Scientist: The target is an intracellular sulfur oxidation protein of the DsrE/DsrF family, from Candidatus Kentron sp. TC. Which site are we looking at?

Colleague: A surface formed by two helices and the loops around them. All structures and outcomes here are model predictions, untested by experiment.

Scientist: Here is the target sequence: MKLKLFATCLTSLALIGAPVLADDAKDFWNKGNCPVKTKWTDSAGKPISLDEKFGKGAGEATRCLGETKDIKALYRVNRVCEDIPACAKPYILGNIKNQIADYEITHGMNSGDYKIAVVIGDGWKLTLDNNAAKRHPETNPFQSRMEEIVKHPSVTVLLCQNAAHAQGIVKENMIEGIGFVTAEVSAVADLQEAGYRYVEP

And the starting design, a 73-residue minibinder: SDAAQNLGNMTWFEGLDLLKEALQTIEGESLQDAFKRVYFQKRKETGRDGAIDLSEEDLDESIRAFINEVLNN

Folding the sequences together gives this model.
Amino acid sequence: MKLKLFATCLTSLALIGAPVLADDAKDFWNKGNCPVKTKWTDSAGKPISLDEKFGKGAGEATRCLGETKDIKALYRVNRVCEDIPACAKPYILGNIKNQIADYEITHGMNSGDYKIAVVIGDGWKLTLDNNAAKRHPETNPFQSRMEEIVKHPSVTVLLCQNAAHAQGIVKENMIEGIGFVTAEVSAVADLQEAGYRYVEP
Amino acid sequence: SDAAQNLGNMTWFEGLDLLKEALQTIEGESLQDAFKRVYFQKRKETGRDGAIDLSEEDLDESIRAFINEVLNN
């Protein structure tokens, strides 16, 4: 009547120890994960190879992603502008979109294959909804770009409550879908413990 | 994205999915033409194939701008 589950556990351990994946770990270039088609086009809009775009041998000199599932990435956002004093481009939001496009376009992943956490401190202006009924005194110079990122199902955007307190921000001031962490530095450590890989842009 | 909104209030990630399919199914055509084909096929499948309130030129410009936004930024 009593089934002994312990015997089956030993069989599972043997499977862990014999990786066919050792070949992938040796292949720095991860050629099996490189796309057959690239996102690059000529002036007429026709797809071209990596060698055509970036020079002879570029395809062979391209390292493709080794992991294309269960990826977790973490960004810490402590400024508003990529470029100062012009502030023509938002800090880090372009890198996040480039990462999403690389996962989904270049490597064929779906939104369920990865997660991106965005923890915001001194970049708090990026959380504001300029059209909120309860408006904050400051404005978000990049609201539409942040809204696009917030709506992506793989992305979670969170504002530090210490920053929110210091700046008088309440949830009603913020873009719909942005949440909170209680403290930025604690959350960054906590997310890394949960397996999120920190990305320095 | 302004370009995505001009394409029938498409979200950025909906457009990303269309671009992915365009690249996966492209054959002997420009990426813009492949995207346009996939875009209209999706609208037909979802019952949104009614008139788009844009000229052909404005539609083509919005598609080009969206593709560039995703792939070159």

Each round changes the binder, starting from the best design so far, the parent. If we make leucine 16 to glutamine, leucine 31 to alanine and glutamate 69 to glutamine, do we lose affinity?

Colleague: Yes, predicted affinity falls sharply. In the parent, Leu16 in helix 2 rests against target Ala101, Glu104 and Ile105, Leu31 in helix 3 meets target Thr41, and Glu69 in helix 4 forms a salt bridge with target Lys97. The changes remove hydrophobic surface and a charge together. The variant can't be placed reliably, so their shares are unclear.

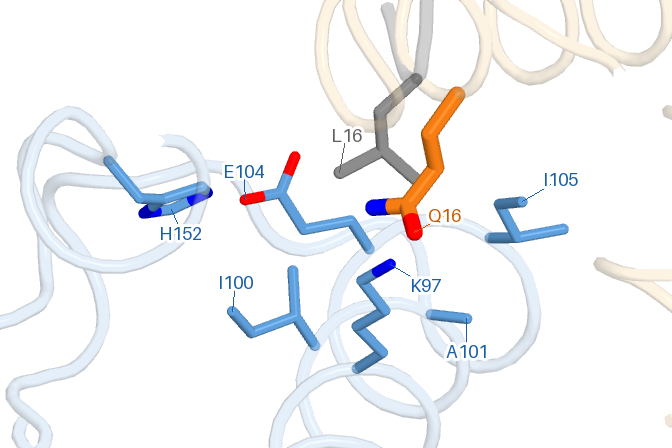
Leucine 16 to glutamine near target Ala101, Glu104 and Ile105, with the old side chain gray, the new one orange and target residues blue. The close-ups each come from a single predicted structure, whose polar contacts are dashed; the text counts only contacts that most of the models share.

Scientist: Is it neutral for binding to change tryptophan 12 to glutamine, isoleucine 26 to glutamine and asparagine 73 to glutamate?

Colleague: No, it's predicted to be very detrimental, with no dependable bound structure. The parent's Trp12, in helix 2, covers target Lys97, Ile100 and Glu148, while its loop residue Ile26 lies against target Lys37 and Pro47. Glutamine probably replaces neither nonpolar surface. The binder's terminal Asn73 reaches target Asn98 through its backbone, so that side chain's role is less clear.

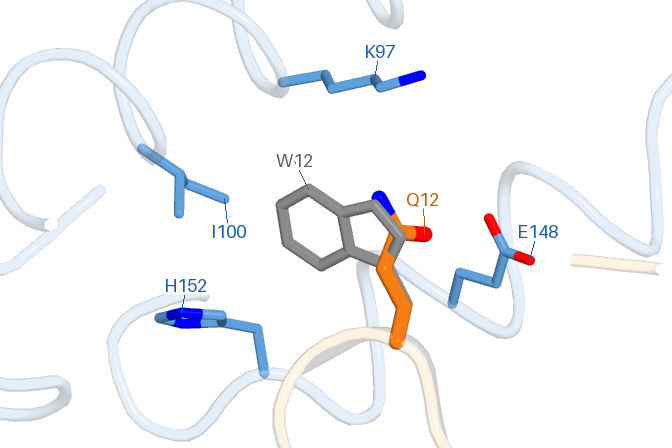
Tryptophan 12 to glutamine, with target Lys97, Ile100 and Glu148.

Scientist: With isoleucine 26 to tryptophan, valine 70 to leucine and asparagine 72 to isoleucine, is the variant tighter or looser than the parent?

Colleague: Much looser, by prediction, and its placement is uncertain. The parent's Val70 and Asn72, in helix 4, only graze target Ala101 and Trp40. Tryptophan may be too bulky beside target Pro47, though nothing isolates that change.

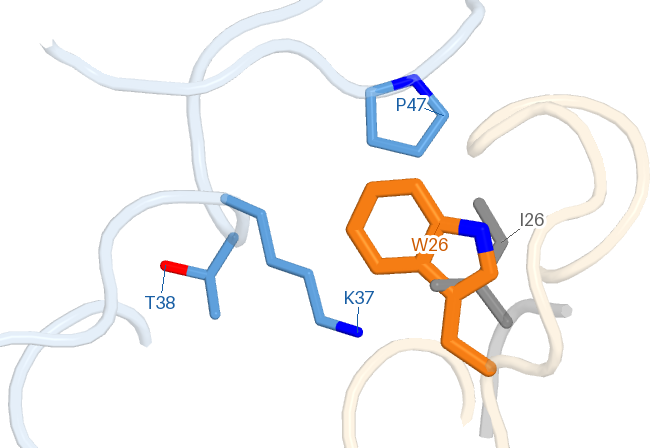
Isoleucine 26 to tryptophan, with target Lys37, Thr38 and Pro47.

Scientist: Would tryptophan 12 to tyrosine and lysine 20 to tyrosine strengthen the binder's grip?

Colleague: No, the modelled grip weakens, and no trustworthy complex emerges. The parent's Lys20, in helix 2, stretches along target Ile105 and Gly108, hydrogen bonding to Asn110 and the Met109 backbone. A rigid ring probably can't copy that reach, and tyrosine at binder position 12 offers less surface than tryptophan.

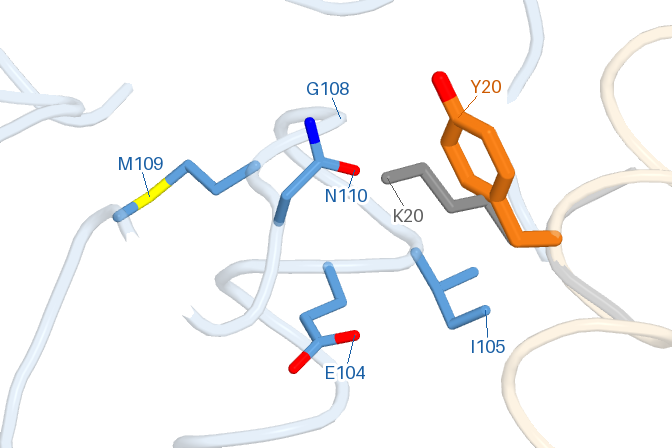
Lysine 20 to tyrosine, laid onto the parent's pose, with target Ile105, Met109 and Asn110.

Scientist: With aspartate 2 to threonine and glutamine 24 to tyrosine, is binding tightened or loosened?

Colleague: Tightened, by the look of the prediction, so this becomes the parent. The binder's Gln24, in helix 2, merely brushes target Lys37, whereas Tyr24 hydrogen bonds to the backbone of target Ile105, Thr106 and Gly108. Carbonyls at a helix end are good partners for a hydroxyl. That is the likelier source of the gain, since the binder's loop position 2 has no lasting contact in either design.

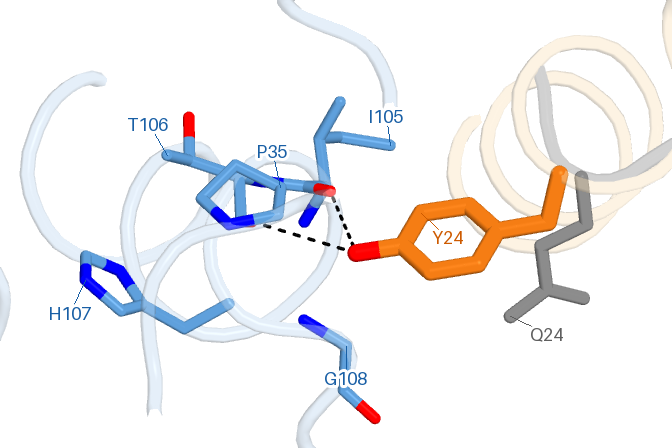
Glutamine 24 to tyrosine, with target Ile105, Thr106 and Gly108.

Scientist: Do leucine 23 to arginine, tyrosine 24 to phenylalanine and leucine 71 to valine strengthen binding?

Colleague: No, computed binding gets far weaker, with no reliable arrangement. Phenylalanine lacks the hydroxyl just gained. The parent's Leu23, in helix 2, touches target Thr38, and arginine there could be repelled by target Lys37 and Lys39. Valine also shortens the helix 4 side chain resting on that Lys39.

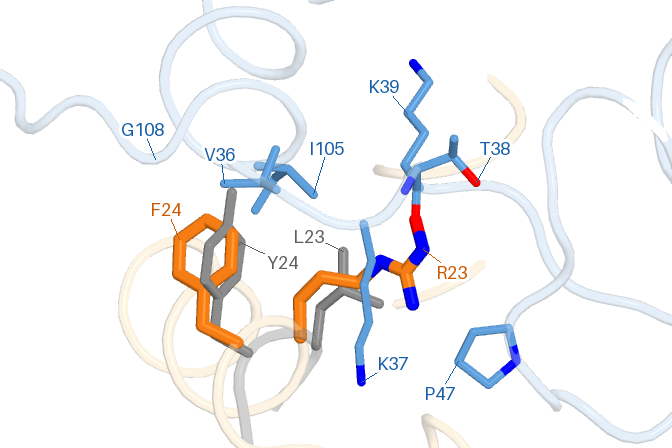
Leucine 23 to arginine and tyrosine 24 to phenylalanine, with target Thr38, Lys39 and Ile105.

Scientist: If we make isoleucine 26 to leucine, leucine 71 to glutamate and asparagine 73 to serine, does affinity drop?

Colleague: Yes, it's predicted to fall. Binder Leu26 keeps target Pro47 but loses Lys37, including a backbone hydrogen bond. Binder Glu71 gives up its backbone bond and packing with target Lys39 and leans on Trp40. Binder Ser73 gains a hydrogen bond to target Asn98, apparently too little to compensate.

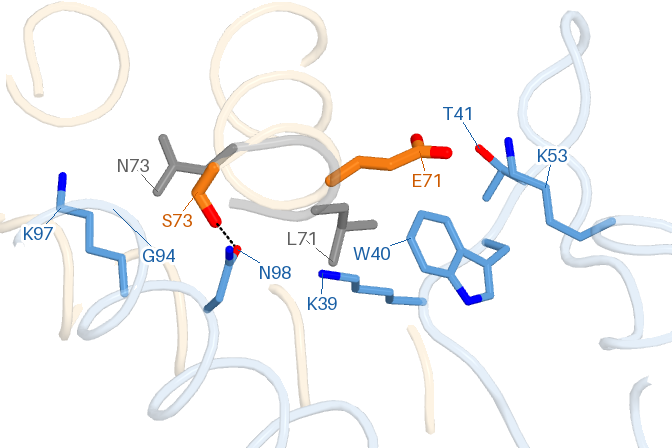
Leucine 71 to glutamate and asparagine 73 to serine, with target Lys39, Trp40 and Asn98.

Scientist: Are leucine 23 to methionine, isoleucine 26 to glutamine and asparagine 73 to aspartate neutral together?

Colleague: No, they're strongly detrimental in the model. Binder Met23 shifts from target Thr38 to Lys39 and Ile105, and binder Asp73 only skims target Asn98. Binder Gln26 trades target Lys37 and Pro47 for a hydrogen bond to the Gly45 backbone, while binder Ser30 loses touch with that glycine. A polar bond seems a poor substitute for the loop's packing.

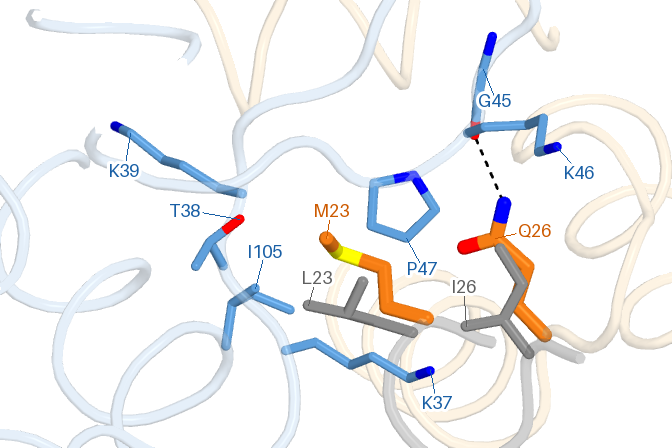
Leucine 23 to methionine and isoleucine 26 to glutamine, with target Lys39, Gly45, Pro47 and Ile105.

Scientist: Relative to the parent, is a variant with isoleucine 26 to alanine and serine 62 to alanine tighter or looser?

Colleague: Looser, the model says. Binder Ala26 keeps the backbone bond to target Lys37 but no longer nestles against Lys37 and Pro47, and binder Phe13 slips off target Lys151. Position 62, in the binder's helix 4, stays clear of the target, so the missing isoleucine bulk is the likelier cause.

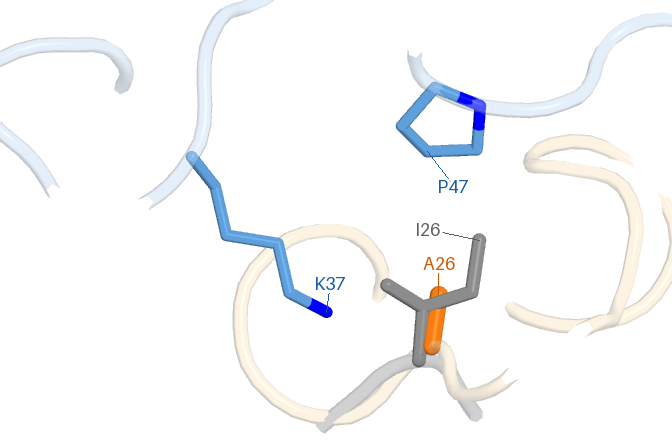
Isoleucine 26 to alanine, with target Lys37 and Pro47.

Scientist: Would leucine 16 to threonine, tyrosine 24 to alanine and isoleucine 26 to phenylalanine improve the grip?

Colleague: No, the predicted grip weakens greatly, and the binder's position is unresolved. Threonine offers target Ile105 less hydrocarbon, alanine can't make the tyrosine's hydrogen bonds, and phenylalanine changes the shape facing target Pro47. Any of these could contribute.

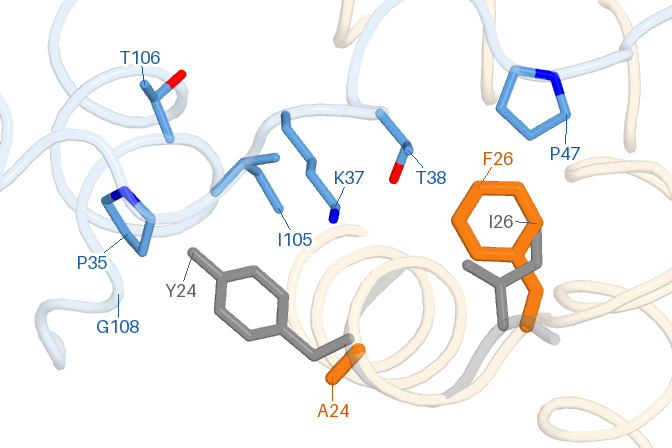
Tyrosine 24 to alanine and isoleucine 26 to phenylalanine, with target Pro47, Ile105 and Gly108.

Scientist: Do glycine 15 to alanine, glutamate 21 to glutamine and leucine 71 to glutamine tighten or loosen binding?

Colleague: They appear to tighten it in the model, and all are carried forward. Binder Gln71 trades leucine's packing on target Lys39 for hydrogen bonds to its backbone and to Thr41, which suits a neutral amide. Binder Val70 also bonds to Lys39, and Leu16 reaches target Ile100, though Tyr24 loses target Thr106. The other changes, in helix 2, don't contact the target, but alanine may steady the helix, so the credit can't be divided.

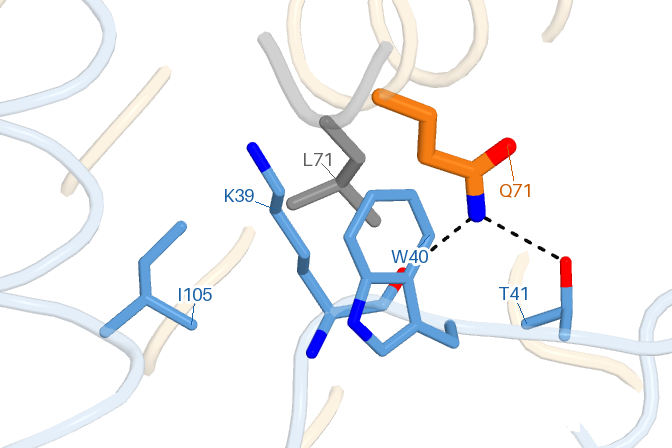
Leucine 71 to glutamine, with target Lys39, Trp40 and Thr41.

Scientist: Does binding strengthen with tryptophan 12 to aspartate, serine 30 to tyrosine and asparagine 73 to histidine?

Colleague: No, it's predicted to be much weaker, with no convincing complex. Aspartate removes the ring covering target Ile100 and His152 and puts a negative charge near Glu148. Tyrosine may also crowd target Gly45, which the parent's loop residue Ser30 touches. The parent's Asn73 has only glancing contacts to lose.

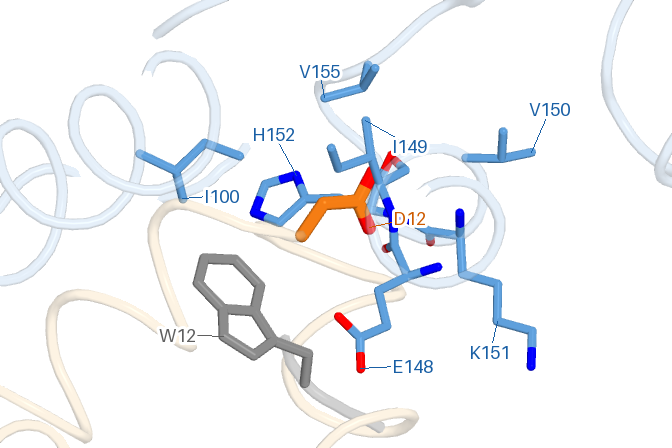
Tryptophan 12 to aspartate, laid onto the parent's pose, with target Ile100, Glu148 and His152.

Scientist: Do we lose affinity with leucine 16 to tyrosine and leucine 23 to methionine?

Colleague: Yes, computed affinity falls steeply. Binder Tyr16 keeps target Ala101 and Ile105 but loses Ile100, and binder Lys20 comes off target Glu104. Binder Met23 adds target Ile105 to its contacts with Thr38 and Lys39. The ring may fit less well than leucine, but methionine appears in an earlier poor variant too, so either could be responsible.

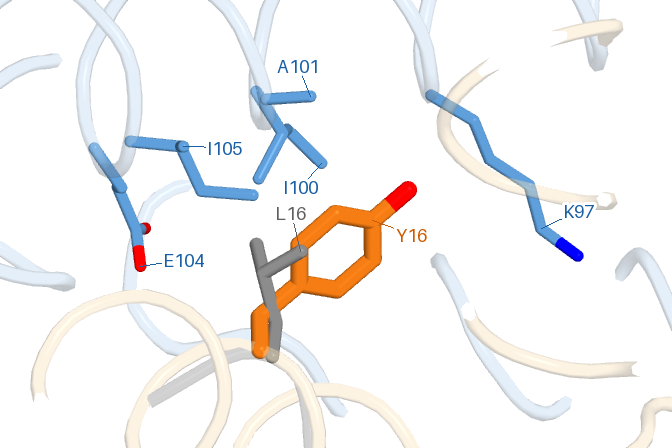
Leucine 16 to tyrosine, with target Ile100, Ala101 and Ile105.

Scientist: Is it neutral to change alanine 3 to proline, glutamine 5 to glutamate and serine 30 to threonine?

Colleague: No, it's predicted to be beneficial, giving a new parent. The contacts don't explain why: binder Thr30 touches target Gly45 as serine does, and the helix 1 changes make no persistent contact. Proline and glutamate often suit the start of a helix, so the binder's own fold may benefit.

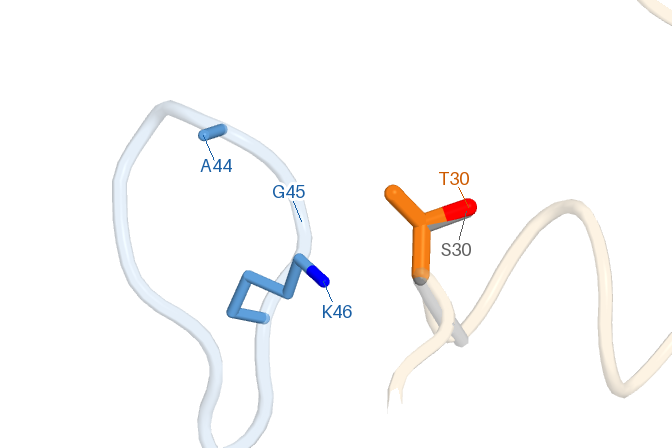
Serine 30 to threonine, with target Ala44, Gly45 and Lys46.

Scientist: Do glycine 28 to alanine and glutamate 69 to glutamine give a tighter or looser binder than the parent?

Colleague: A looser one, as modelled. Binder Gln69 loses the salt bridge to target Lys97, which seems to outweigh relief from the like charge of target Glu148. The binder's loop position 28 loses a faint contact with target Lys46, and alanine may restrict that loop. Binder Leu16, Lys20 and Leu23 also shed contacts.

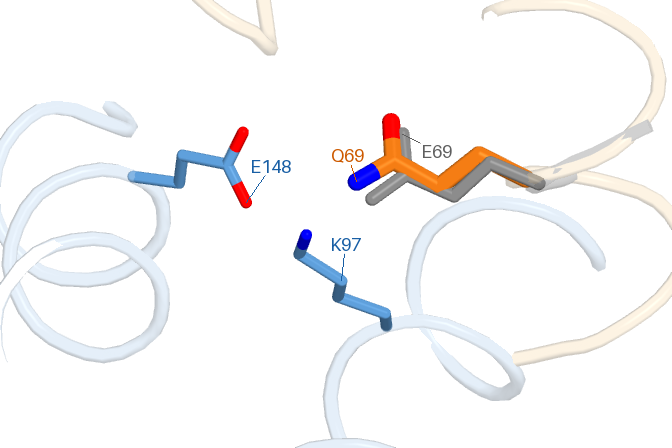
Glutamate 69 to glutamine, with target Lys97 and Glu148.

Scientist: Would lysine 20 to leucine, isoleucine 26 to glutamate and leucine 31 to glutamine strengthen the grip?

Colleague: No, the expected grip is far weaker, and the model can't settle on a placement. Leucine can't supply the lysine's hydrogen bonds to target Glu104, Met109 and Asn110. The other changes put polar groups where hydrocarbon meets target Pro47 and Thr41, plausibly adding to the loss.

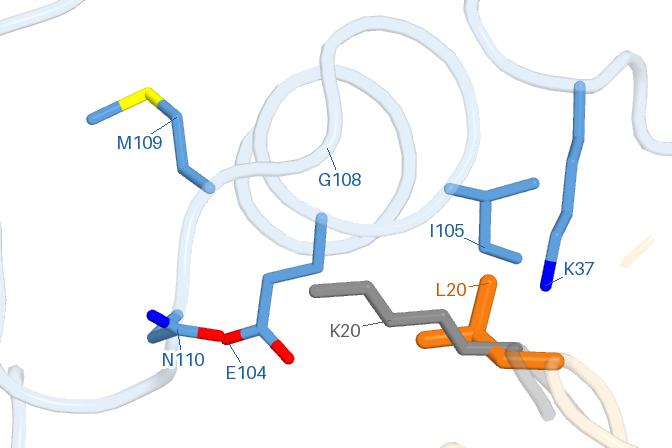
Lysine 20 to leucine, with target Glu104, Met109 and Asn110.

Scientist: With lysine 20 to glutamine and glutamine 71 to isoleucine, is binding tightened or loosened?

Colleague: Greatly loosened, going by the prediction. Binder Gln20 still bonds to the backbone of target Glu104 and Met109, but loses Asn110 and the packing along Glu104 and Ile105. Binder Ile71 swaps its hydrogen bonds for nonpolar contact with target Lys39 and Trp40, and Leu16 leaves target Ile100 and Ala101. Both lysine's reach and the amide at binder position 71 may matter.

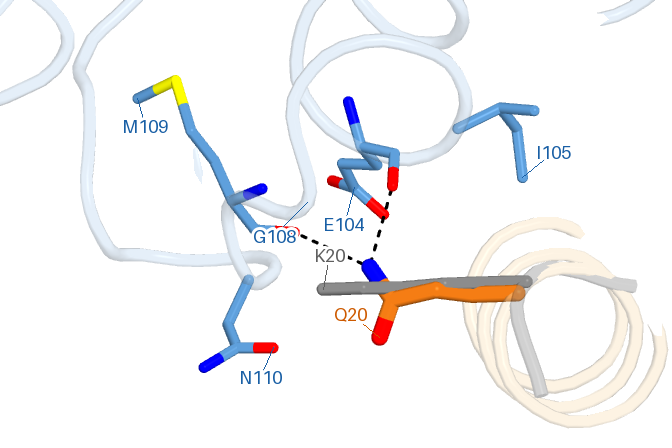
Lysine 20 to glutamine, with target Glu104, Met109 and Asn110.

Scientist: Do tyrosine 24 to phenylalanine and glutamate 29 to tyrosine strengthen binding?

Colleague: No, modelled binding gets weaker. Binder Phe24 loses target Lys37 and the bonds to the Ile105 and Gly108 backbone, only brushing Ile105. The binder's loop position 29 grazes target Lys46 and Pro47 either way, so the missing hydroxyl is the likelier cause.

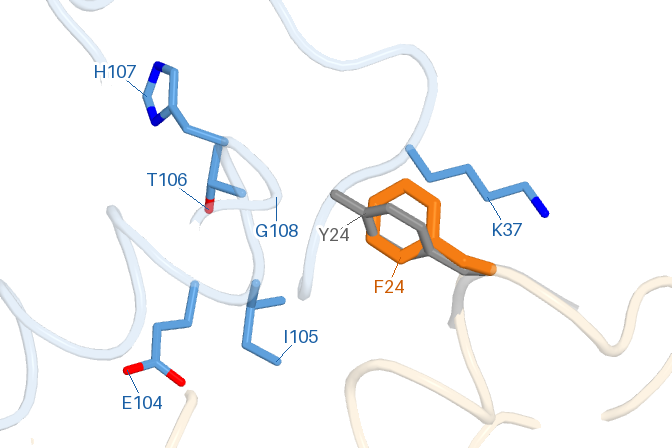
Tyrosine 24 to phenylalanine, with target Lys37, Ile105 and Gly108.

Scientist: Which design is best overall?

Colleague: The one combining the three accepted rounds. It is predicted to bind far better than the start, with a confidently modelled interface in which its Thr2 now hydrogen bonds to target Glu148. Its sequence is: STPAENLGNMTWFEALDLLKQALYTIEGETLQDAFKRVYFQKRKETGRDGAIDLSEEDLDESIRAFINEVQNN

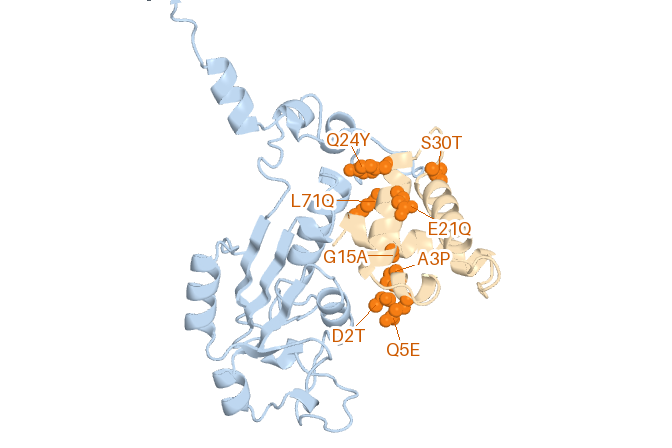
The whole final complex, with the target pale blue, the binder pale orange and side chains that differ from the start as orange spheres.

Scientist: So what does this target want from a binder?

Colleague: The predictions favor a helix with a hydrophobic face: Trp12 over target Ile100 and His152, Phe13 by target Pro153, Leu16 and Leu19 against target Ile105, and Leu23 by target Lys39. On the same helix, they favor the long Lys20 and the hydroxyl of Tyr24 reaching the target's backbone between Glu104 and Met109.

Around that, they favor Ile26 on target Pro47, a small residue like Thr30 by target Gly45, Leu31 on target Thr41, an acidic Glu69 opposite target Lys97, and a neutral Gln71 bonding to target Lys39 and Thr41. Because changes come in groups, each preference is an inference. The predictions argue against making the hydrophobic contacts polar, putting rings at binder positions 16 or 26, shrinking Ile26, and removing the polar ends of Lys20, Tyr24 or Gln71.